# Minibinder design against a bacterial N-acetyltransferase

Target sequence: MPNLTIRPANLADAAVIAEYNRRLAWESEHVRLDEAVLLAGVTAGLEDPHKGFYTVAERGGEVVGQTLVTFEWSDWRNGWFWWIQSVYVREDARRGGVFRALYQHVQERATADPTVIGLRLYVEADNARAKQTYRSLGMTDTSYGLLEIYPLPGRAKHLGGLD

Starting binder: MKGISEDDKSFLRLAFLAAAVIVKKNGGDPDDKDEKLALIKAVQEKNKTVARFLGKYFTEENLEEAYREFLQ

A model of the two together, with the target as the first chain:
């Protein structure tokens, strides 16, 4: 059985990352993404380290899973929160430790960087299974909720998501 | 081409959009169909993930038909 390799993504991964994000949006939120906007967003994220970074999991030379980390500066803490986002594991690779390997890789990178003070992610309030998974990795609930105005008046709406 | 799932059509569109980005970064013309097709073929030969998702569209027989049907 081929070993699982975790590596940084690059521009050659853009189509696969976009495809997995398309699948994620449908499977988790039942929304159809605008493909041109999605691909432009993925490539912008791959090319600008100030936006974040993608990590991919490979098995047998195939990308079978991915995640995105984005950044939030905390002036109160003089450091960065890393947000784990866009987590997707291909259906035929689920239950094989791929998500845990992706998470552990991100956690190792965060721990090695003293400017990173914590990890965060969103999870839907009624998704008990995902919450239990994240708690088993050491995450805890916060007292905060999420509020938004989206889209801003006059801006295009490119995805459904949290509307 | 019969039997093409919506997922296959979507990935084909994403692959051509990604090819345009890479062609442009390499100094080529992102609107040039032939440059994009050549890039996709080269990537398919070296990338099992792309080959898995695009395999049936990168035969010479099907390539022009796929482009016309799904990307025009």
């Amino acid at each position: 059985m081929p070993n699982l390799t975790i590596r940084p993504a690059n521009l050659a991964d853009a189509a696969v990352i976009a495809e997995y994000n398309r699948r994620l949006a449908w499977e988790s939120e039942h929304v159809r993404l605008d493909e041109a906007v999605l691909l432009a967003g993925v490539t912008a994220g791959l090319e600008d380290p100030h936006k974040g970074f993608y990590t991919v999991a490979e098995r047998g030379g195939e990308v079978v899973g991915q995640t995105l980390v984005t950044f939030e500066w905390s002036d109160w803490r003089n450091g960065w929160f890393w947000w784990i986002q866009s987590v997707y594991v291909r259906e035929d690779a689920r239950r094989g430790g791929v998500f845990r390997a992706l998470y552990q890789h991100v956690q190792e990178r965060a721990t090695a960087d003293p400017t990173v003070i914590g990890l965060r992610l969103y999870v839907e309030a009624d998704n008990a299974r995902a919450k239990q998974t994240y708690r088993s990795l050491g995450m805890t609930d916060t007292s905060y909720g999420l509020l938004e105005i989206y889209p801003l008046p006059g801006r295009a709406k490119h995805l459904g998501g949290l509307d | 081409m019969k039997g093409i799932s919506e997922d296959d059509k979507s990935f084909l569109r994403l692959a051509f959009l990604a090819a345009a980005v890479i062609v442009k970064k390499n100094g080529g013309d992102p609107d040039d169909k032939d440059e994009k097709l050549a890039l996709i073929k080269a990537v398919q030969e070296k990338n099992k993930t792309v080959a898995r998702f695009l395999g049936k569209y990168f035969t010479e027989e099907n390539l022009e038909e796929a482009y016309r049907e799904f990307l025009q």

Every structure and every effect on binding described here is computed, not measured.

Variant 1. Phe53Gln improves the modelled interface. On the binder's third helix, Phe53 lies against the target's Val16 and Tyr20, whereas Gln53 hydrogen-bonds to the target's Arg23. Binder Asp7 also gains a backbone hydrogen bond with target Arg22, while binder Lys25 stops packing against target Glu47. With an arginine in reach, an amide probably suits this spot better than an aromatic ring. This variant becomes the incumbent, the design to beat.

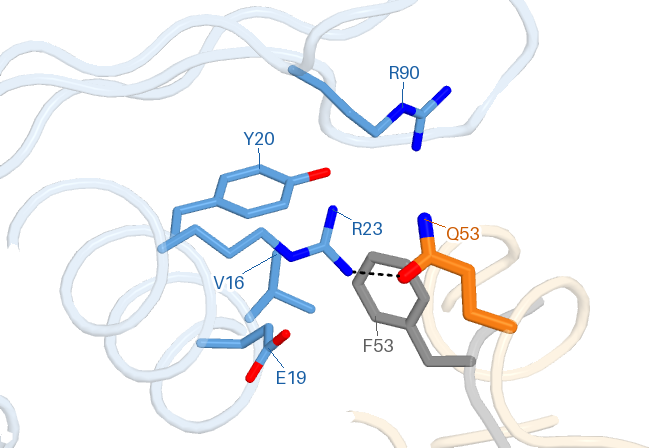
Phe53Gln, with the old side chain in gray, the new one in orange, and target Val16, Glu19, Tyr20, Arg23 and Arg90 in blue. Dashes in these pictures mark polar contacts in a single prediction; the discussion ignores those that don't recur across predictions.

Variant 2. With Leu14Ile/Thr49Ser, the modelled interface deteriorates sharply. In the binder's first helix, Leu14 rests on target Ala18, Glu19 and Glu35; isoleucine, which branches closer to the backbone, trades Glu19 for Ala15. On the third helix, Thr49 packs against target Val16 and hydrogen-bonds to the Val63 backbone. Serine, lacking the methyl group, loses both and bonds to target Arg90 instead. Either swap could be responsible.

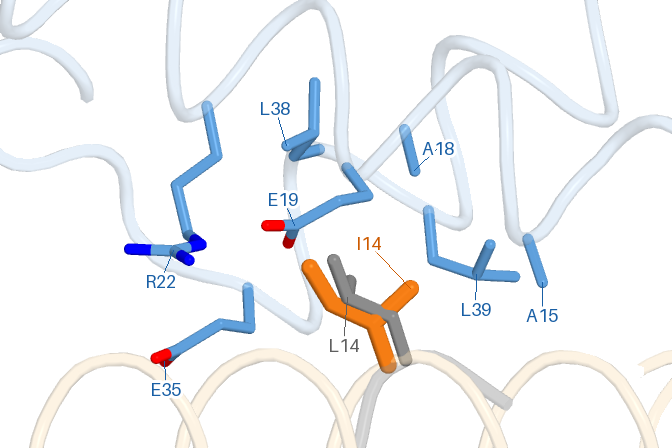
Leu14Ile near target Ala15, Ala18, Glu19 and Glu35.

Variant 3. Asp31Glu/Gln44Met/Lys46Gly/Ala66Leu yields an improved modelled interface. These binder positions lie in a loop (31), the second helix (44 and 46) and the fourth helix (66). None touches the target steadily before or after, so the contacts do not explain the gain. All four swaps enter the incumbent.

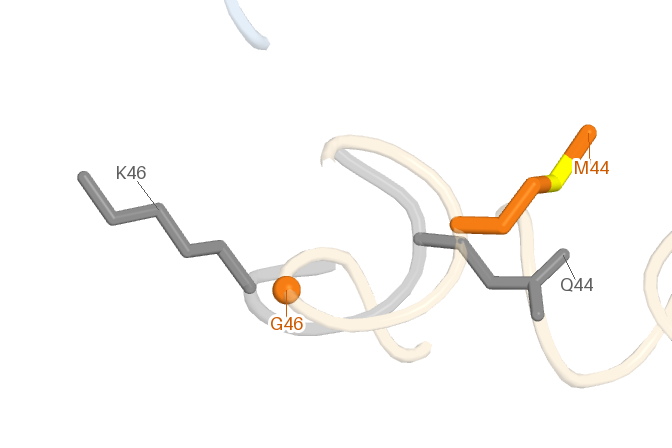
Lys46Gly and Gln44Met, with no target residue close enough to draw.

Variant 4. Ala38Arg/Ala51Tyr leaves the modelled interface about level. The larger side chains, on the binder's second and third helices, make no lasting target contact, just like the alanines. Binder Lys48 picks up a contact with target Glu62, to no evident benefit. The incumbent stays.

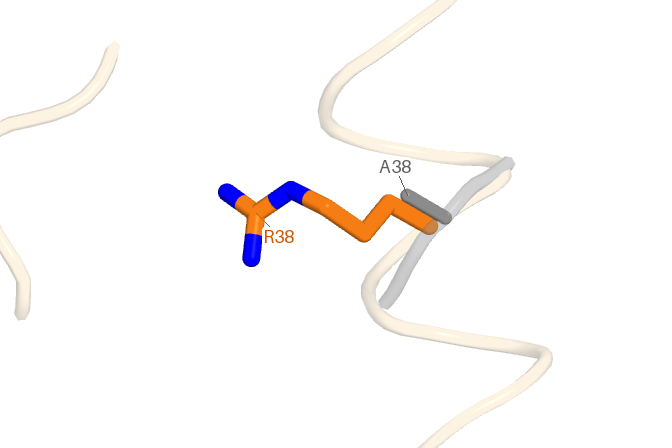
Ala38Arg, with no target residue in range.

Variant 5. The modelled interface deteriorates markedly under Ala18Met/Lys25His, both in the binder's first helix. Binder Ala18 nestles against target Ala15 and Leu39; the longer methionine leaves Leu39 and spreads across Ala12, Ala14 and Ala15. His25 still touches target Leu11, but offers Glu47 only a hydrogen bond where lysine forms a salt bridge. Crowding, the lost charge pair, or both may be the cause.

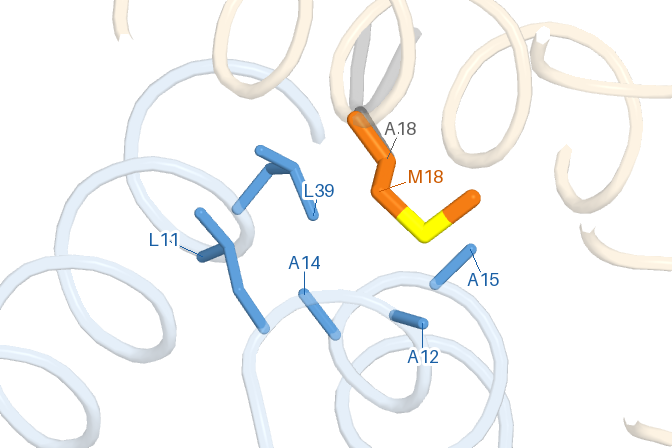
Ala18Met beside target Leu11, Ala12, Ala14, Ala15 and Leu39.

Variant 6. Asp7His/Arg13Leu/Ala15Ser/Lys25Asp brings a severe deterioration in the modelled interface, and the binder can no longer be placed reliably. In the incumbent, binder Asp7, Arg13 and Lys25 form salt bridges with target Arg22, Glu35 and Glu47 respectively, while binder Ala15 only grazes the target. The swaps remove or reverse all three charges, a plausible cause, though their shares cannot be separated.

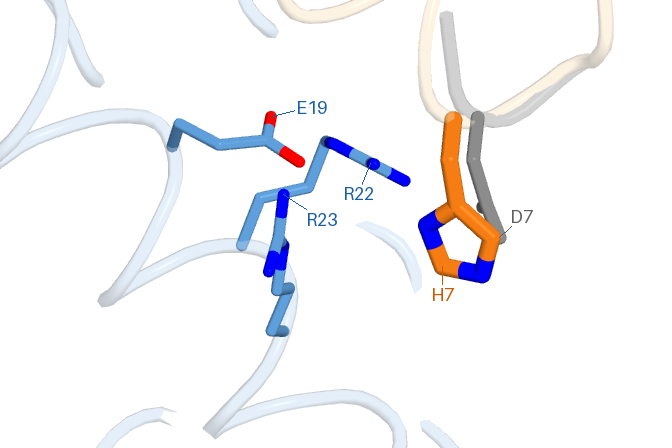
Asp7His, laid onto the earlier design's pose, near target Glu19, Arg22 and Arg23.

Variant 7. Ser10Glu/Phe11Lys/Arg13Lys/Val21Tyr makes the modelled interface deteriorate steeply, leaving no dependable binding position. In the incumbent's first helix, Ser10 and Arg13 engage target Glu35, Phe11 covers target Val16 and Glu19, and Val21 meets target Leu11. A charge replacing the ring and a bulky tyrosine replacing valine could each disturb the packing, but no single swap is isolated.

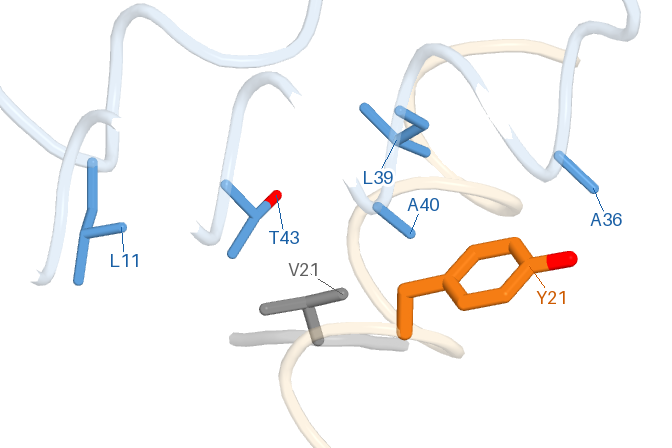
Val21Tyr among target Leu11, Ala36, Leu39, Ala40 and Thr43.

Variant 8. Ser10Glu alone is enough for the modelled interface to deteriorate badly. Binder Ser10 sits against target Arg22 and hydrogen-bonds to Glu35. Glutamate gains salt bridges with target Arg22 and Arg32, but gives up that hydrogen bond and brings its negative charge close to Glu35. Binder Arg52 also loses its packing on target Glu62. The new salt bridges apparently cannot repay the loss of a small hydrogen-bond donor beside an acid.

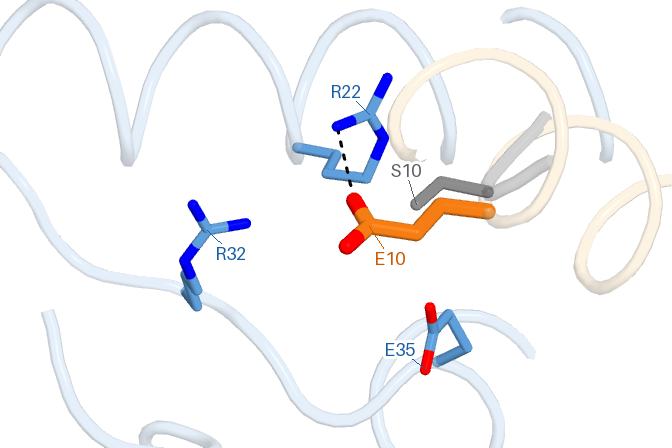
Ser10Glu with target Arg22, Arg32 and Glu35.

Variant 9. After Ala18Ser/Asn47Phe, the modelled interface deteriorates heavily and the binder's placement becomes uncertain. Serine adds a hydroxyl where binder Ala18 meets the nonpolar Ala15 and Leu39 of the target. Phenylalanine puts a large ring in a binder loop where Asn47 just brushes target Ala12 and Val16. Either could be a poor fit.

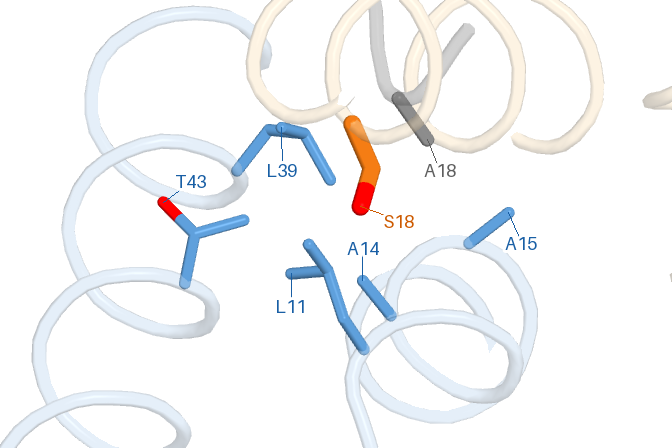
Ala18Ser, laid onto the earlier design's pose, near target Leu11, Ala14, Ala15 and Leu39.

Variant 10. Phe11Tyr/Ala18Leu causes a large deterioration in the modelled interface. Binder Tyr11 keeps phenylalanine's contacts and adds target Ala15, while binder Leu18 keeps target Leu39 but exchanges Ala15 for Leu11 and Ala14. Binder Val21 and Lys25 both leave target Leu11, and binder Asp7 pairs with target Arg23 while nearing the like-charged Glu19. The added bulk may be unseating the first helix.

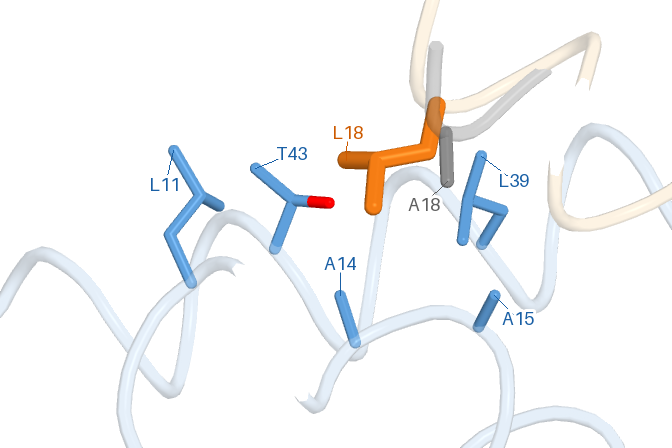
Ala18Leu with target Leu11, Ala14, Ala15, Leu39 and Thr43.

Variant 11. With Asn26Thr/Ala51Tyr, the modelled interface improves greatly. Neither binder position, in the first and third helices, holds a steady target contact before or after. Yet binder Leu14 now also reaches target Arg22 and Leu38, and binder Ala18 reaches target Ala14, although binder Lys25 leaves target Leu11. This suggests an indirect effect on how the first helix sits. Tyr51 brought no gain alongside Arg38 in variant 4, but neither of the present swaps is tested alone. Both join the incumbent.

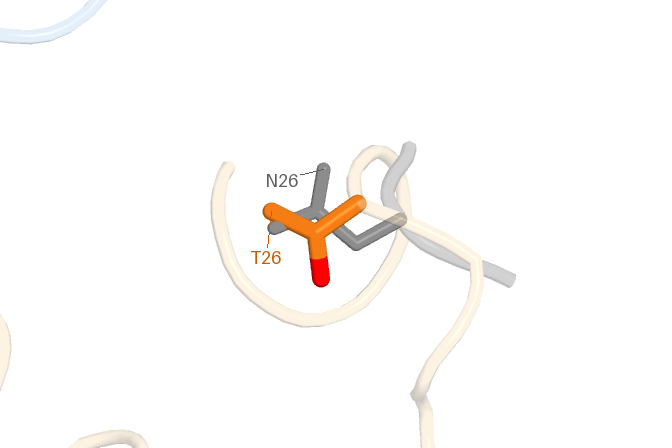
Asn26Thr, with no target residue near enough to show.

Variant 12. Ala18Ile/Arg52Ile makes the modelled interface deteriorate drastically, and no trustworthy arrangement emerges. A branched side chain must fit where binder Ala18 lies against target Ala14, Ala15 and Leu39. On the third helix, Ile52 cannot replace the salt bridge from Arg52 to target Glu62, though it removes a positive charge near target Arg90. Either swap may account for the loss.

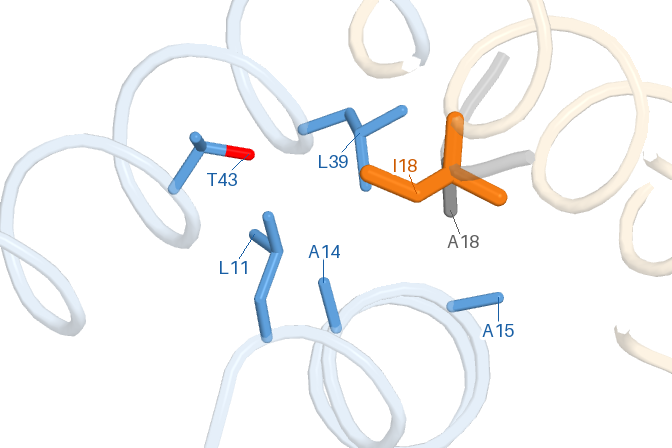
Ala18Ile amid target Leu11, Ala14, Ala15, Leu39 and Thr43.

Variant 13. The modelled interface deteriorates substantially with Thr26Asn/Ala38Arg/Gly46Lys/Tyr51Arg. None of these binder positions contacts the target steadily in either form, but the swaps remove three residues adopted earlier. Binder Leu14 loses target Arg22 and binder Ala18 loses target Ala14, undoing two gains of variant 11. Again, residues away from the interface seem to influence the first helix's fit.

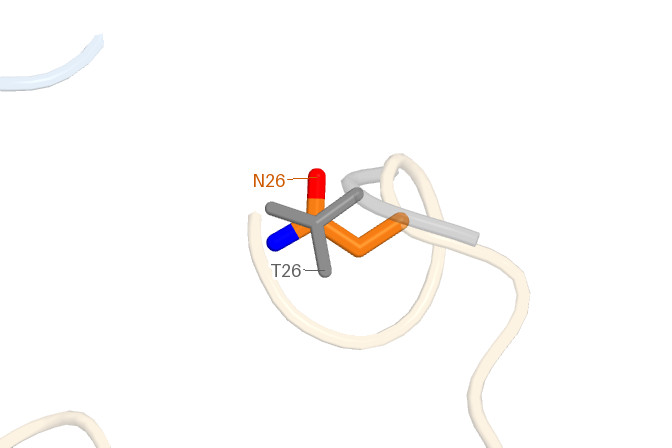
Thr26Asn, with no target residue within drawing distance.

Variant 14. Ser10Pro/Arg52Met leads to a steep deterioration of the modelled interface. Binder Pro10 still touches target Arg22 but cannot hydrogen-bond to Glu35, and Met52 touches target Glu62 without a salt bridge. Binder Asp7 and Leu14 also lose their hold on target Arg22. Proline may distort the start of the helix, though the lost charge at 52 could matter too.

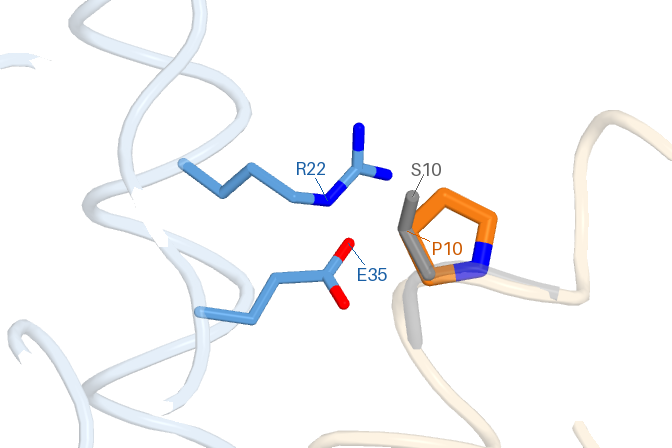
Ser10Pro next to target Arg22 and Glu35.

Variant 15. Leu17Arg leaves the modelled interface essentially unchanged. In the binder's first helix, arginine packs against target Ala36 and Leu39 just as leucine does, presumably through its hydrocarbon stem. Binder Leu14 and Val21 lose contact with target Arg22 and Leu11 respectively, at no clear cost. The incumbent keeps Leu17.

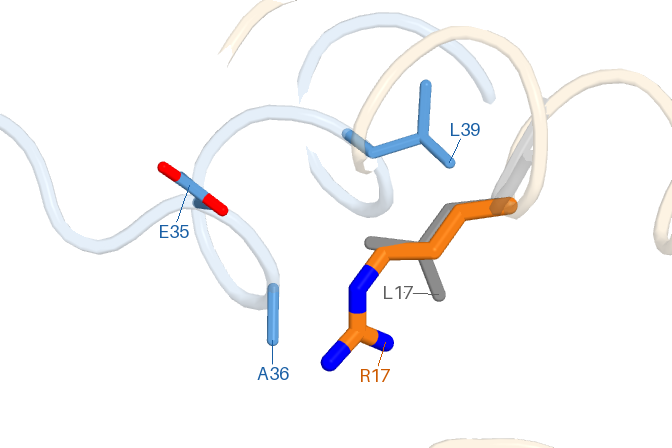
Leu17Arg beside target Glu35, Ala36 and Leu39.

Variant 16. Under Arg13Trp/Thr49Ile, the modelled interface deteriorates strongly and the binder shifts on the target. Binder Trp13 hydrogen-bonds to target Glu35 but cannot form arginine's salt bridge. Ile49 packs against target Val16 and Val63, but has no hydroxyl for the Val63 backbone. Binder Leu14 also loses target Arg22 and Leu38. The two polar anchors plausibly help hold the binder in register.

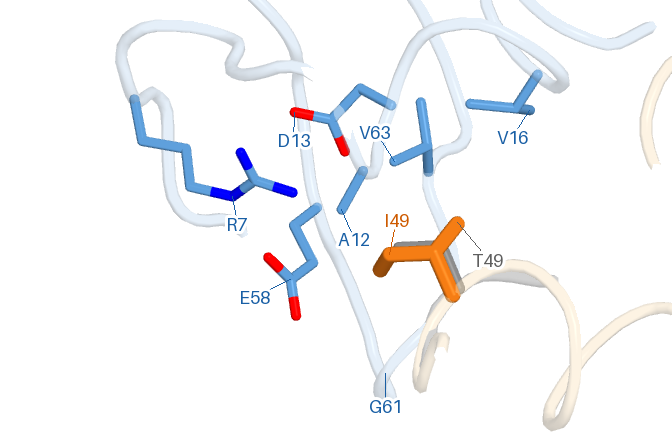
Thr49Ile, with the old binder laid onto the new pose, near target Ala12, Val16, Gly61 and Val63.

The best design is variant 11, whose modelled interface is confidently placed and greatly improved over the start. It carries Asn26Thr/Asp31Glu/Gln44Met/Lys46Gly/Ala51Tyr/Phe53Gln/Ala66Leu.

Final binder: MKGISEDDKSFLRLAFLAAAVIVKKTGGDPEDKDEKLALIKAVMEGNKTVYRQLGKYFTEENLEELYREFLQ

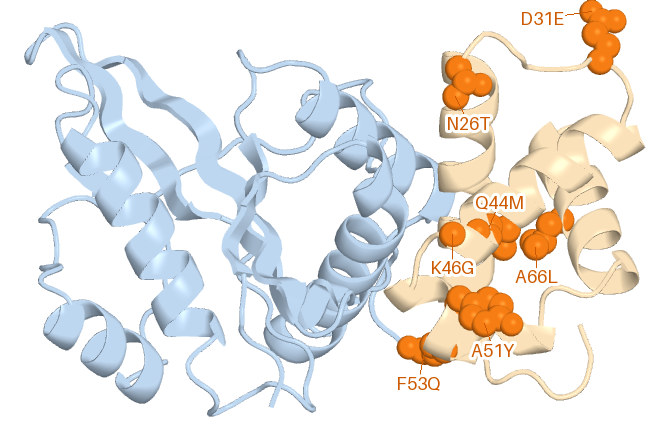
The whole final complex, with the target pale blue, the binder pale orange, and side chains that differ from the start as orange spheres.

For this target, the predictions favor a first helix with a closely fitted nonpolar face: binder Leu14 against target Ala18, Glu19, Arg22, Glu35 and Leu38, binder Ala18 against target Ala14, Ala15 and Leu39, and binder Val21 and Ile22 on target Leu11. Binder Phe11 covers target Glu19, and position 17 accepts leucine or arginine. Position 18 appears to need something both small and nonpolar, although it is never changed alone.

Around this core, the predictions favor matched polar partners. Binder Asp7 pairs with target Arg22, Ser10 and Arg13 with target Glu35, and Lys25 with target Glu47. On the binder's third helix, Thr49 offers a methyl to target Val16 and a hydroxyl to the Val63 backbone, Arg52 pairs with target Glu62, and Gln53 bonds to target Arg23. The preferences for Gln53 over phenylalanine and Ser10 over glutamate are the firmest, since they rest on single swaps.

The predictions argue against an acid at binder position 10 and, less directly, against bulk or a hydroxyl at 18 and removal of the salt-bridging charges. They also favor keeping the adopted residues away from the interface, including Thr26 and Tyr51, which arrive together with the largest computed gain.